# Side-chain requirements of a minibinder against a DUF2845 domain

A protein surface built largely from β-strands poses a mixed chemical problem: a partner must cover exposed nonpolar side chains while accommodating the charges and backbone polar groups beside them. Such a site is considered here, on a DUF2845 domain-containing protein from an uncultured *Desulfobacter* species.

Target sequence: MRSYVNTYAFRCGDGKRNLASEGQHKYQILKDCGPPVSKEIVGVDESRGVYRIVEEWLYIINERGSKQMYLIKFDDKGIAVKIDWLGKQI

Starting minibinder, 72 residues: HYLDGKPVKPLAYSEKKVRKILKVKDKKISAKELGRRMAEKVKKENPNAKEVRYRVFLAFDGENFIVIMLYQ

Predicted structure:
């Protein structure tokens, strides 16, 4: 299965001062970016040796009059293991 | 740089926008069905795509967003 467009990081927070990036814990992202517009608990049944995605957060970030959508995927330790760009909201 | 190796241009829509594009006023039609129909429309418009998928996100304020992913 092909992945989304992986962006690794995006700017967030007041004045876009902060950076949400892969490797960060969800509580750091919450502090820096504020609450997401959506959260989903997802079930992942992966064998030993693959990390499990257990939670996904959706962010909508205003960038020069354009709304950009980002999805953060967290493992079972709360670490952002993948950040994907979902496109400009139309 | 794409480590995933494939150019993908996802298209994000509000449910209201999808309803306008598809001309669906029936509120009994779910966001999931709207996503399915929108993906079908995009596939027809892009017949060389290997796959067109959709995903619905429900925001905390109750608004649904529909993301269409086109894969080559």
């Amino acid at each position: 299965m092909r992945s989304y467009v992986n962006t690794y990081a995006f700017r967030c927070g007041d004045g876009k001062r902060n950076l949400a990036s892969e490797g960060q814990h969800k509580y750091q992202i919450l502090k820096d970016c504020g609450p997401p517009v959506s959260k989903e608990i997802v079930g992942v049944d992966e064998s030993r040796g693959v990390y499990r995605i257990v939670e996904e957060w959706l962010y909508i970030i205003n960038e020069r009059g354009s709304k950009q959508m980002y999805l953060i995927k967290f493992d079972d330790k709360g670490i952002a293991v993948k950040i994907d760009w979902l496109g400009k909201q139309i | 740089h794409y480590l995933d190796g494939k150019p993908v241009k996802p298209l994000a829509y509000s449910e209201k926008k999808v309803r306008k594009i598809l001309k669906v006023k029936d509120k009994k039609i779910s966001a999931k069905e709207l996503g399915r129909r929108m993906a079908e429309k995009v596939k027809k418009e892009n017949p060389n795509a290997k796959e067109v998928r959709y995903r619905v996100f429900l925001a905390f304020d109750g608004e649904n967003f529909i993301v269409i992913m086109l894969y080559q």

Every structure and binding effect described here is a computational prediction, not a measurement.

The target's strands present Leu58, Ile60, Met69, Leu71 and Leu86 alongside the acidic Glu40 and Glu56, and Ile90 ends the chain. The starting binder meets this surface mainly with three strands of its own. Each mutant is built on, and compared with, the reference, meaning the best design so far. Substitutions always refer to the binder.

## 1. Y2V+V8M

Y2V+V8M is predicted to be neutral, and the reference is unchanged. Binder Tyr2, in the N-terminal loop, lies against target Val5, whereas the smaller valine finds no lasting partner. On the first strand, position 8 only grazes the target with either side chain. The Tyr2 contact therefore seems dispensable.

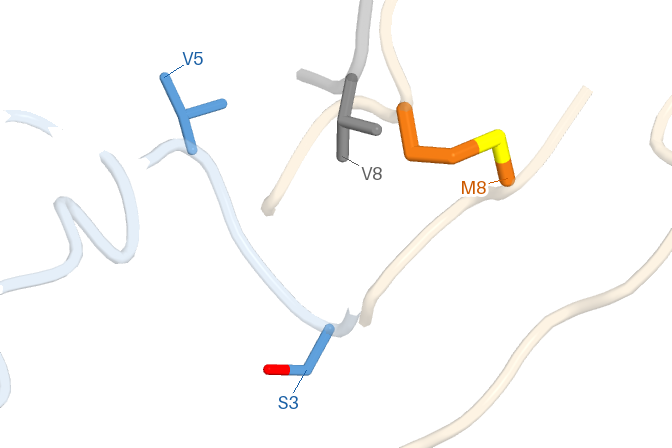
V8M near target Ser3 and Val5, with the old side chain in gray, the new one in orange and target residues in blue. Throughout, dashed lines are the polar contacts of just the one model drawn; some don't hold up in repeat predictions, and the text doesn't count them.

## 2. Y2E+A59Q

Computed binding goes down with Y2E+A59Q, and the mutant cannot be placed reliably on the target. Binder Ala59, on the second strand, lightly touches target Val37 and Ser38, where glutamine may be too long. Since valine can replace Tyr2, loss of the ring is an unlikely explanation, although the new charge could contribute.

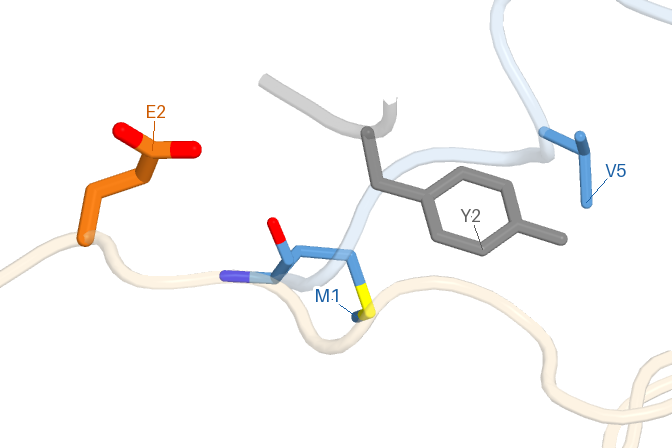
Y2E laid onto the reference pose, near target Met1 and Val5.

## 3. A12S+M69A

A12S+M69A is predicted to be tolerated, without displacing the reference. On the first strand, binder Ser12 keeps alanine's backbone hydrogen bond to target Ile90, adds one to the backbone of target Leu86, and touches target Met69. On the third strand, shortening the binder's own Met69 removes its contact with target Tyr4, while binder Phe65 gains target Leu58. These changes may offset one another, or each may matter little.

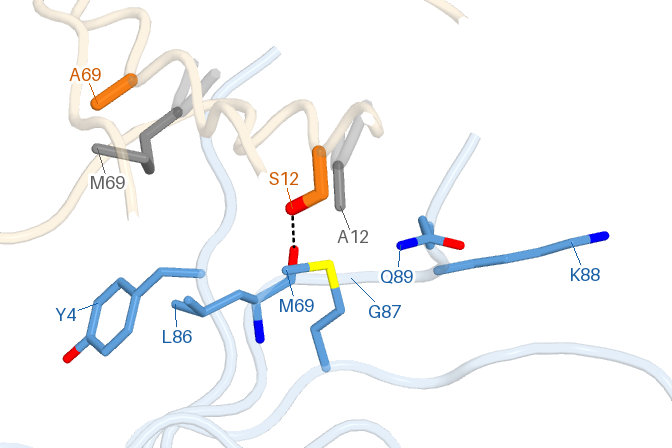
A12S+M69A with target Tyr4, Met69 and Leu86 to Gln89.

## 4. K6P+L58V

K6P+L58V is predicted to be deleterious and yields no dependable complex. Binder Lys6, in a loop, has no persistent target contact, and binder Leu58, on the second strand, bonds to target Ser38 through its backbone. Side-chain contacts do not explain the loss; proline or β-branched valine might instead disturb the binder's conformation.

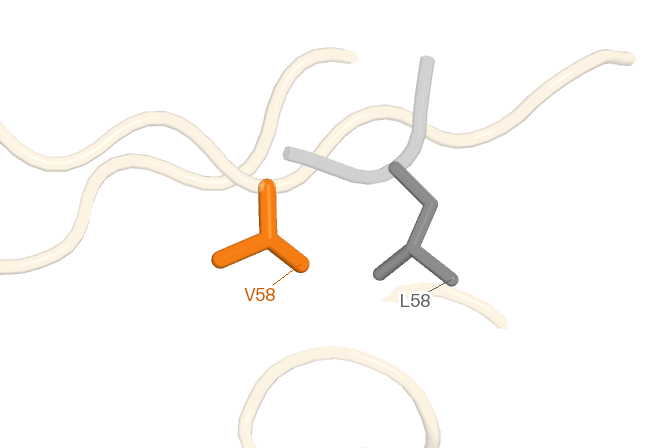
L58V, with no target residue close enough to be drawn.

## 5. Y13L+F57L

Computed binding falls for Y13L+F57L, whose docking is uncertain. In the reference, binder Tyr13 on the first strand rests on target Ile90, and binder Phe57 on the second covers target Leu58, Leu71 and Leu86. Leucine preserves nonpolar character but lacks a broad aromatic face, so either patch may be less well covered.

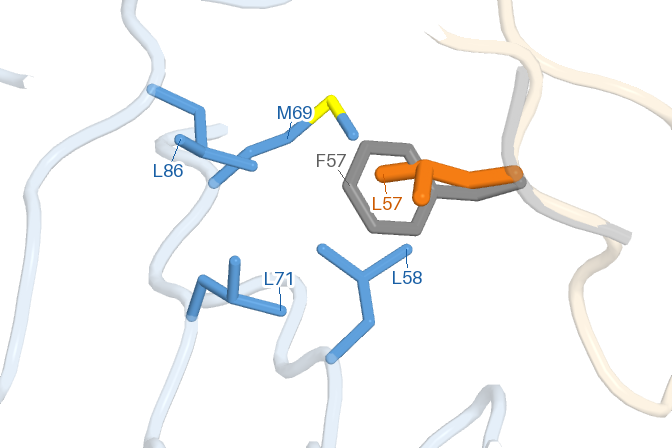
F57L laid onto the reference pose, facing target Leu58, Met69, Leu71 and Leu86.

## 6. E51K+F65L

The prediction for E51K+F65L is likewise deleterious, with no well-defined binding mode. Binder Glu51, on the second strand, only brushes target Met1, whereas Phe65 on the third lies against target Ile60, Met69 and Gln89. Losing that ring is the likelier cause, though the charge reversal cannot be excluded.

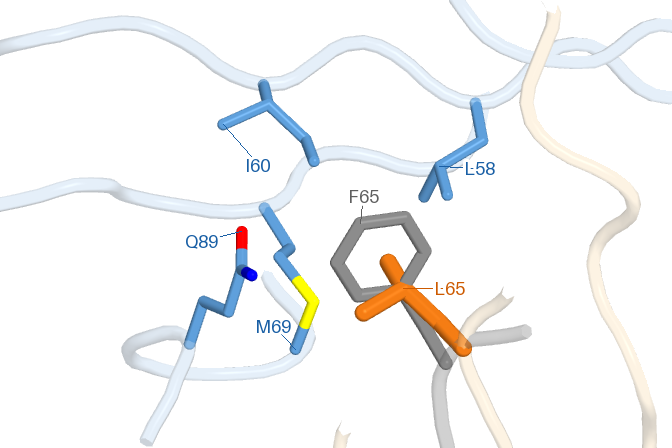
F65L beside target Leu58, Ile60, Met69 and Gln89.

## 7. L58H+M69Y

Computed binding goes up sharply with L58H+M69Y, which becomes the reference. Binder His58 retains the backbone hydrogen bond to target Ser38. Binder Tyr69 meets target Leu86, where methionine had met target Tyr4. A ring there plausibly extends the cover that binder Phe57 gives the same leucine. The contact change is modest for so large a gain, however, and neither substitution is tested alone.

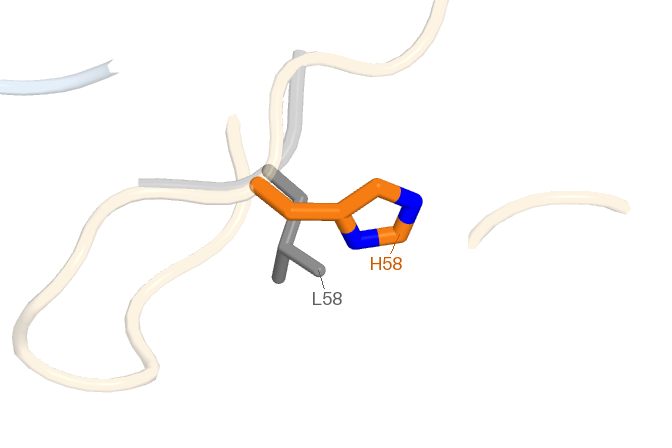
L58H, with no target residue near enough to appear.

## 8. R55A+F60D

R55A+F60D is predicted to be severely damaging, and no credible pose emerges. Binder Arg55, on the second strand, forms salt bridges with target Glu40 and Glu56, which alanine cannot do. Binder Phe60, in the following loop, lies along target Val37, Ser38 and Lys39 and makes a backbone hydrogen bond to Val37. The mutant thus gives up both charge pairing and a large nonpolar surface.

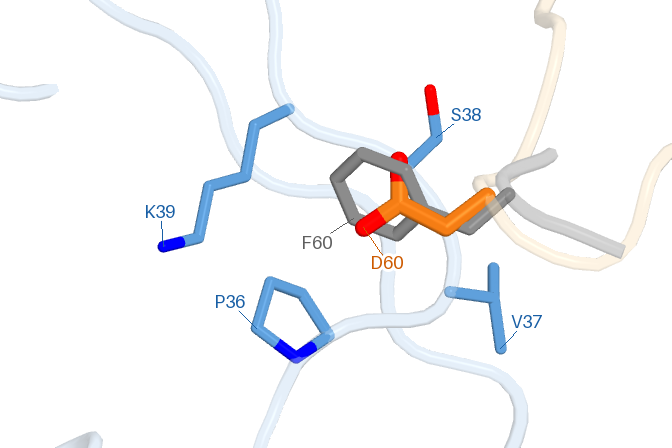
F60D laid onto the reference pose, alongside target Pro36 to Lys39.

## 9. L11Q+F57K

With L11Q+F57K, computed binding drops steeply and the binder's position is unresolved. Binder Leu11, on the first strand, has only marginal contact with target Leu86. Lysine in place of Phe57 would bring a charge to the target's leucine cluster. The cost of removing water from that charge probably outweighs any attraction to nearby target glutamates.

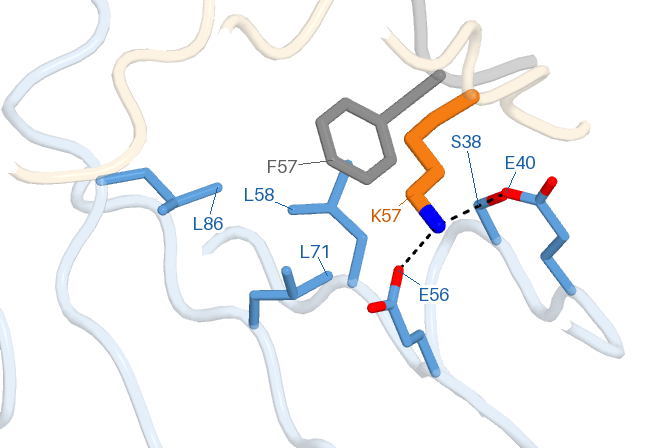
F57K with target Glu40, Glu56, Leu58, Leu71 and Leu86.

## 10. P7V+F60D

P7V+F60D is predicted to be deleterious. Loop position 7 stays clear of the target with either residue. Binder Asp60 preserves the backbone bond to target Val37 but loses the ring's packing. Binder Ala59 also loses Val37, while binder Tyr2 and Val67 gain target Arg2 and Leu86, respectively. The Phe60 side chain thus appears useful in itself. Because R55A+F60D fares much worse, the Arg55 salt bridges probably matter too.

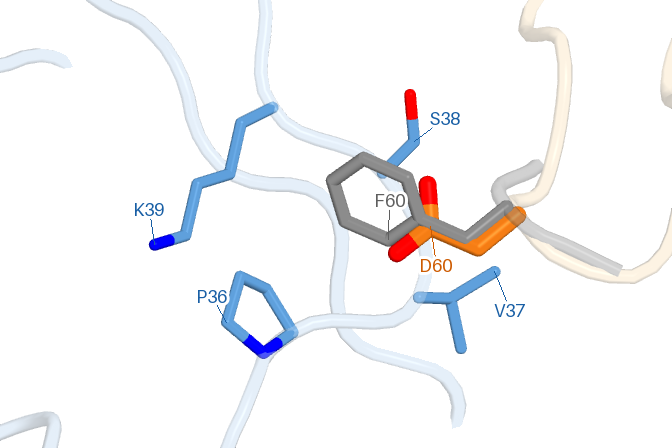
F60D next to target Pro36, Val37, Ser38 and Lys39.

## 11. P10T+R53K

P10T+R53K is predicted to be beneficial and is carried forward. On the first strand, binder Thr10 keeps proline's contact with target Leu86, reaches target Tyr4, and adds a hydrogen bond to the Leu86 backbone. Unlike proline, threonine can donate hydrogen bonds, and it suits strands well. Position 53, on the second strand, has no stable target contact before or after, so P10T is the more plausible contributor. Elsewhere, binder Val67 packs against target Leu86, and binder Lys6 meets target Tyr4 while approaching the like-charged target Lys82.

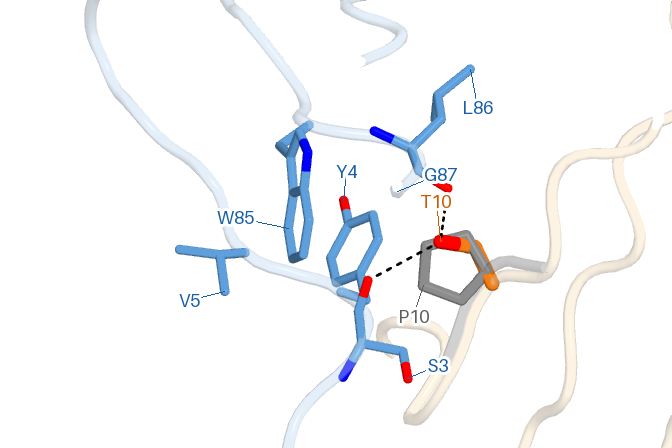
P10T among target Ser3 to Val5 and Trp85 to Gly87.

## 12. L11F+F65M

Computed binding goes down heavily with L11F+F65M. Binder Phe11 loses leucine's faint contacts with target Leu86 and Ile90. Binder Met65 still reaches target Ile60, Met69 and Gln89, and adds target Leu58, yet binder Thr10 and Ala59 lose their packing on target Leu86 and Val37, respectively. A flexible methionine may seat the binder less firmly than a rigid ring, or Phe11 may distort the first strand.

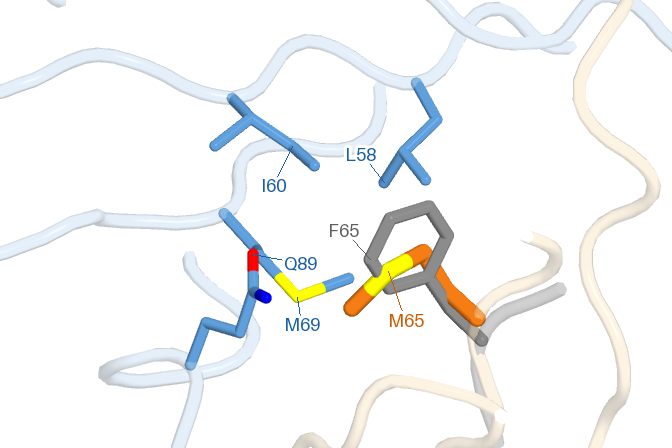
F65M against target Leu58, Ile60, Met69 and Gln89.

## 13. Y13W+Y69D

Y13W+Y69D is predicted to be strongly deleterious, leaving no trustworthy model of the complex. Tryptophan may be too bulky where binder Tyr13 meets target Ile90. Binder Tyr69 only skims target Leu71 and Leu86 in the current reference, and alanine is tolerated there in an earlier mutant. Any harm from aspartate therefore probably reflects a charge beside the leucines, or its poor fit to a strand, more than lost packing.

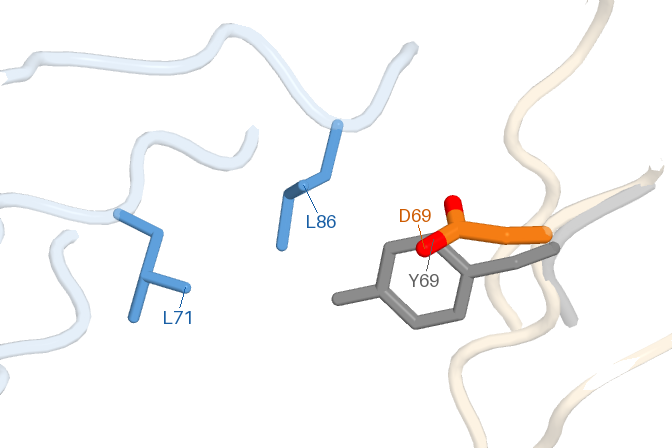
Y69D laid onto the reference pose, near target Leu71 and Leu86.

## 14. Y2I+F57E

A large fall in computed binding accompanies Y2I+F57E, and the pose becomes indeterminate. Binder Tyr2 makes no regular target contact in this reference, which directs suspicion to position 57. Glutamate there would face the target's leucines, with target Glu40 close enough to repel it. Together with F57K, this suggests that neither charge suits the patch.

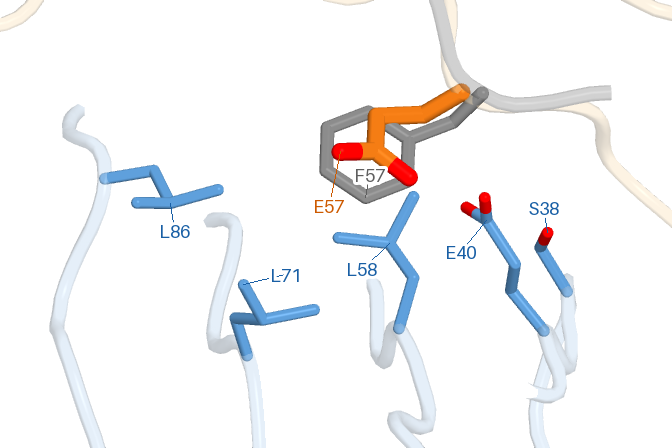
F57E with target Ser38, Glu40, Leu58, Leu71 and Leu86.

## 15. Y2N+A12R

The predicted effect of Y2N+A12R is highly damaging, with no convincing placement of the binder. Again, Tyr2 has no steady contact to lose. Binder Ala12 sits against target Met69 while its backbone pairs with target Ile90. Serine is accommodated here, but arginine probably crowds the space and disrupts that pairing.

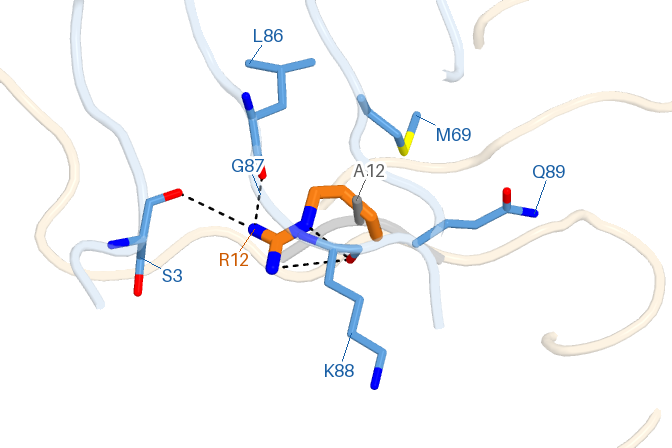
A12R amid target Ser3, Met69 and Leu86 to Gln89.

## 16. L3T+K17M

L3T+K17M is predicted to be advantageous, and both substitutions are retained. Loop position 3 remains without a consistent target partner. On the first helix, binder Met17 lies against target Ile90 as lysine did, but offers an uncharged, nonpolar side chain. Binder Ser14 also gains hydrogen bonds to the Ile90 backbone. Methionine may help settle the target's chain end, although its effect is not separated from that of L3T.

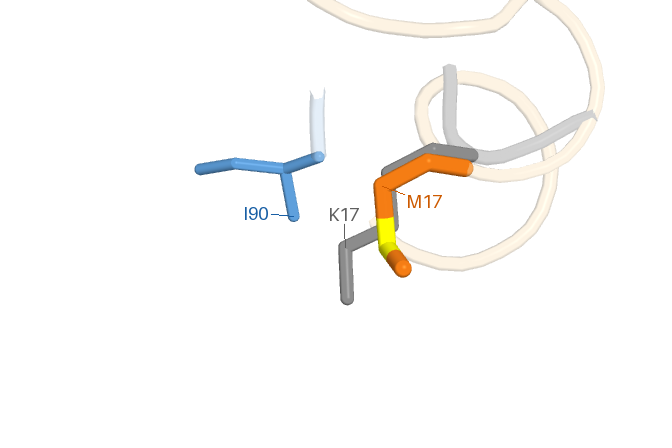
K17M beside target Ile90.

## What the target asks of a binder

The best design overall carries L3T+P10T+K17M+R53K+L58H+M69Y. Its computed binding is far better than that of the starting design, and its interface is modelled with confidence.

Final sequence: HYTDGKPVKTLAYSEKMVRKILKVKDKKISAKELGRRMAEKVKKENPNAKEVKYRVFHAFDGENFIVIYLYQ

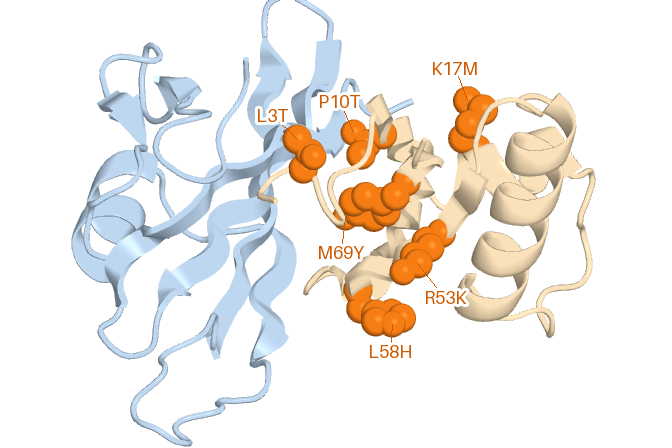
The final complex, with the target in pale blue, the binder in pale orange and side chains that differ from the start as orange spheres.

Since substitutions come in pairs, individual preferences remain inferences. The predictions favor an aromatic centre: binder Phe57 over target Leu58, Leu71 and Leu86, and binder Phe65 over target Ile60, Met69 and Gln89. Binder Val67 adds nonpolar cover on target Leu86, and tyrosine is favored nearby at binder position 69.

On one flank, the predictions favor binder Arg55 opposite target Glu40 and Glu56, a small Ala59, and Phe60 along target Val37 to Lys39, with backbone hydrogen bonds from binder His58 and Phe60. On the other, they favor binder Thr10 bonding to the backbone of target Leu86, and alanine or serine at binder position 12. Target Ile90 is held by the backbones of binder residues 12 and 14 and covered by binder Tyr13 and Met17.

The changes to avoid, on this computed evidence, are charges at binder positions 57, 60 and 69, removal of Arg55, long side chains at 12 and 59, and aliphatic replacements for the rings at 57 and 65.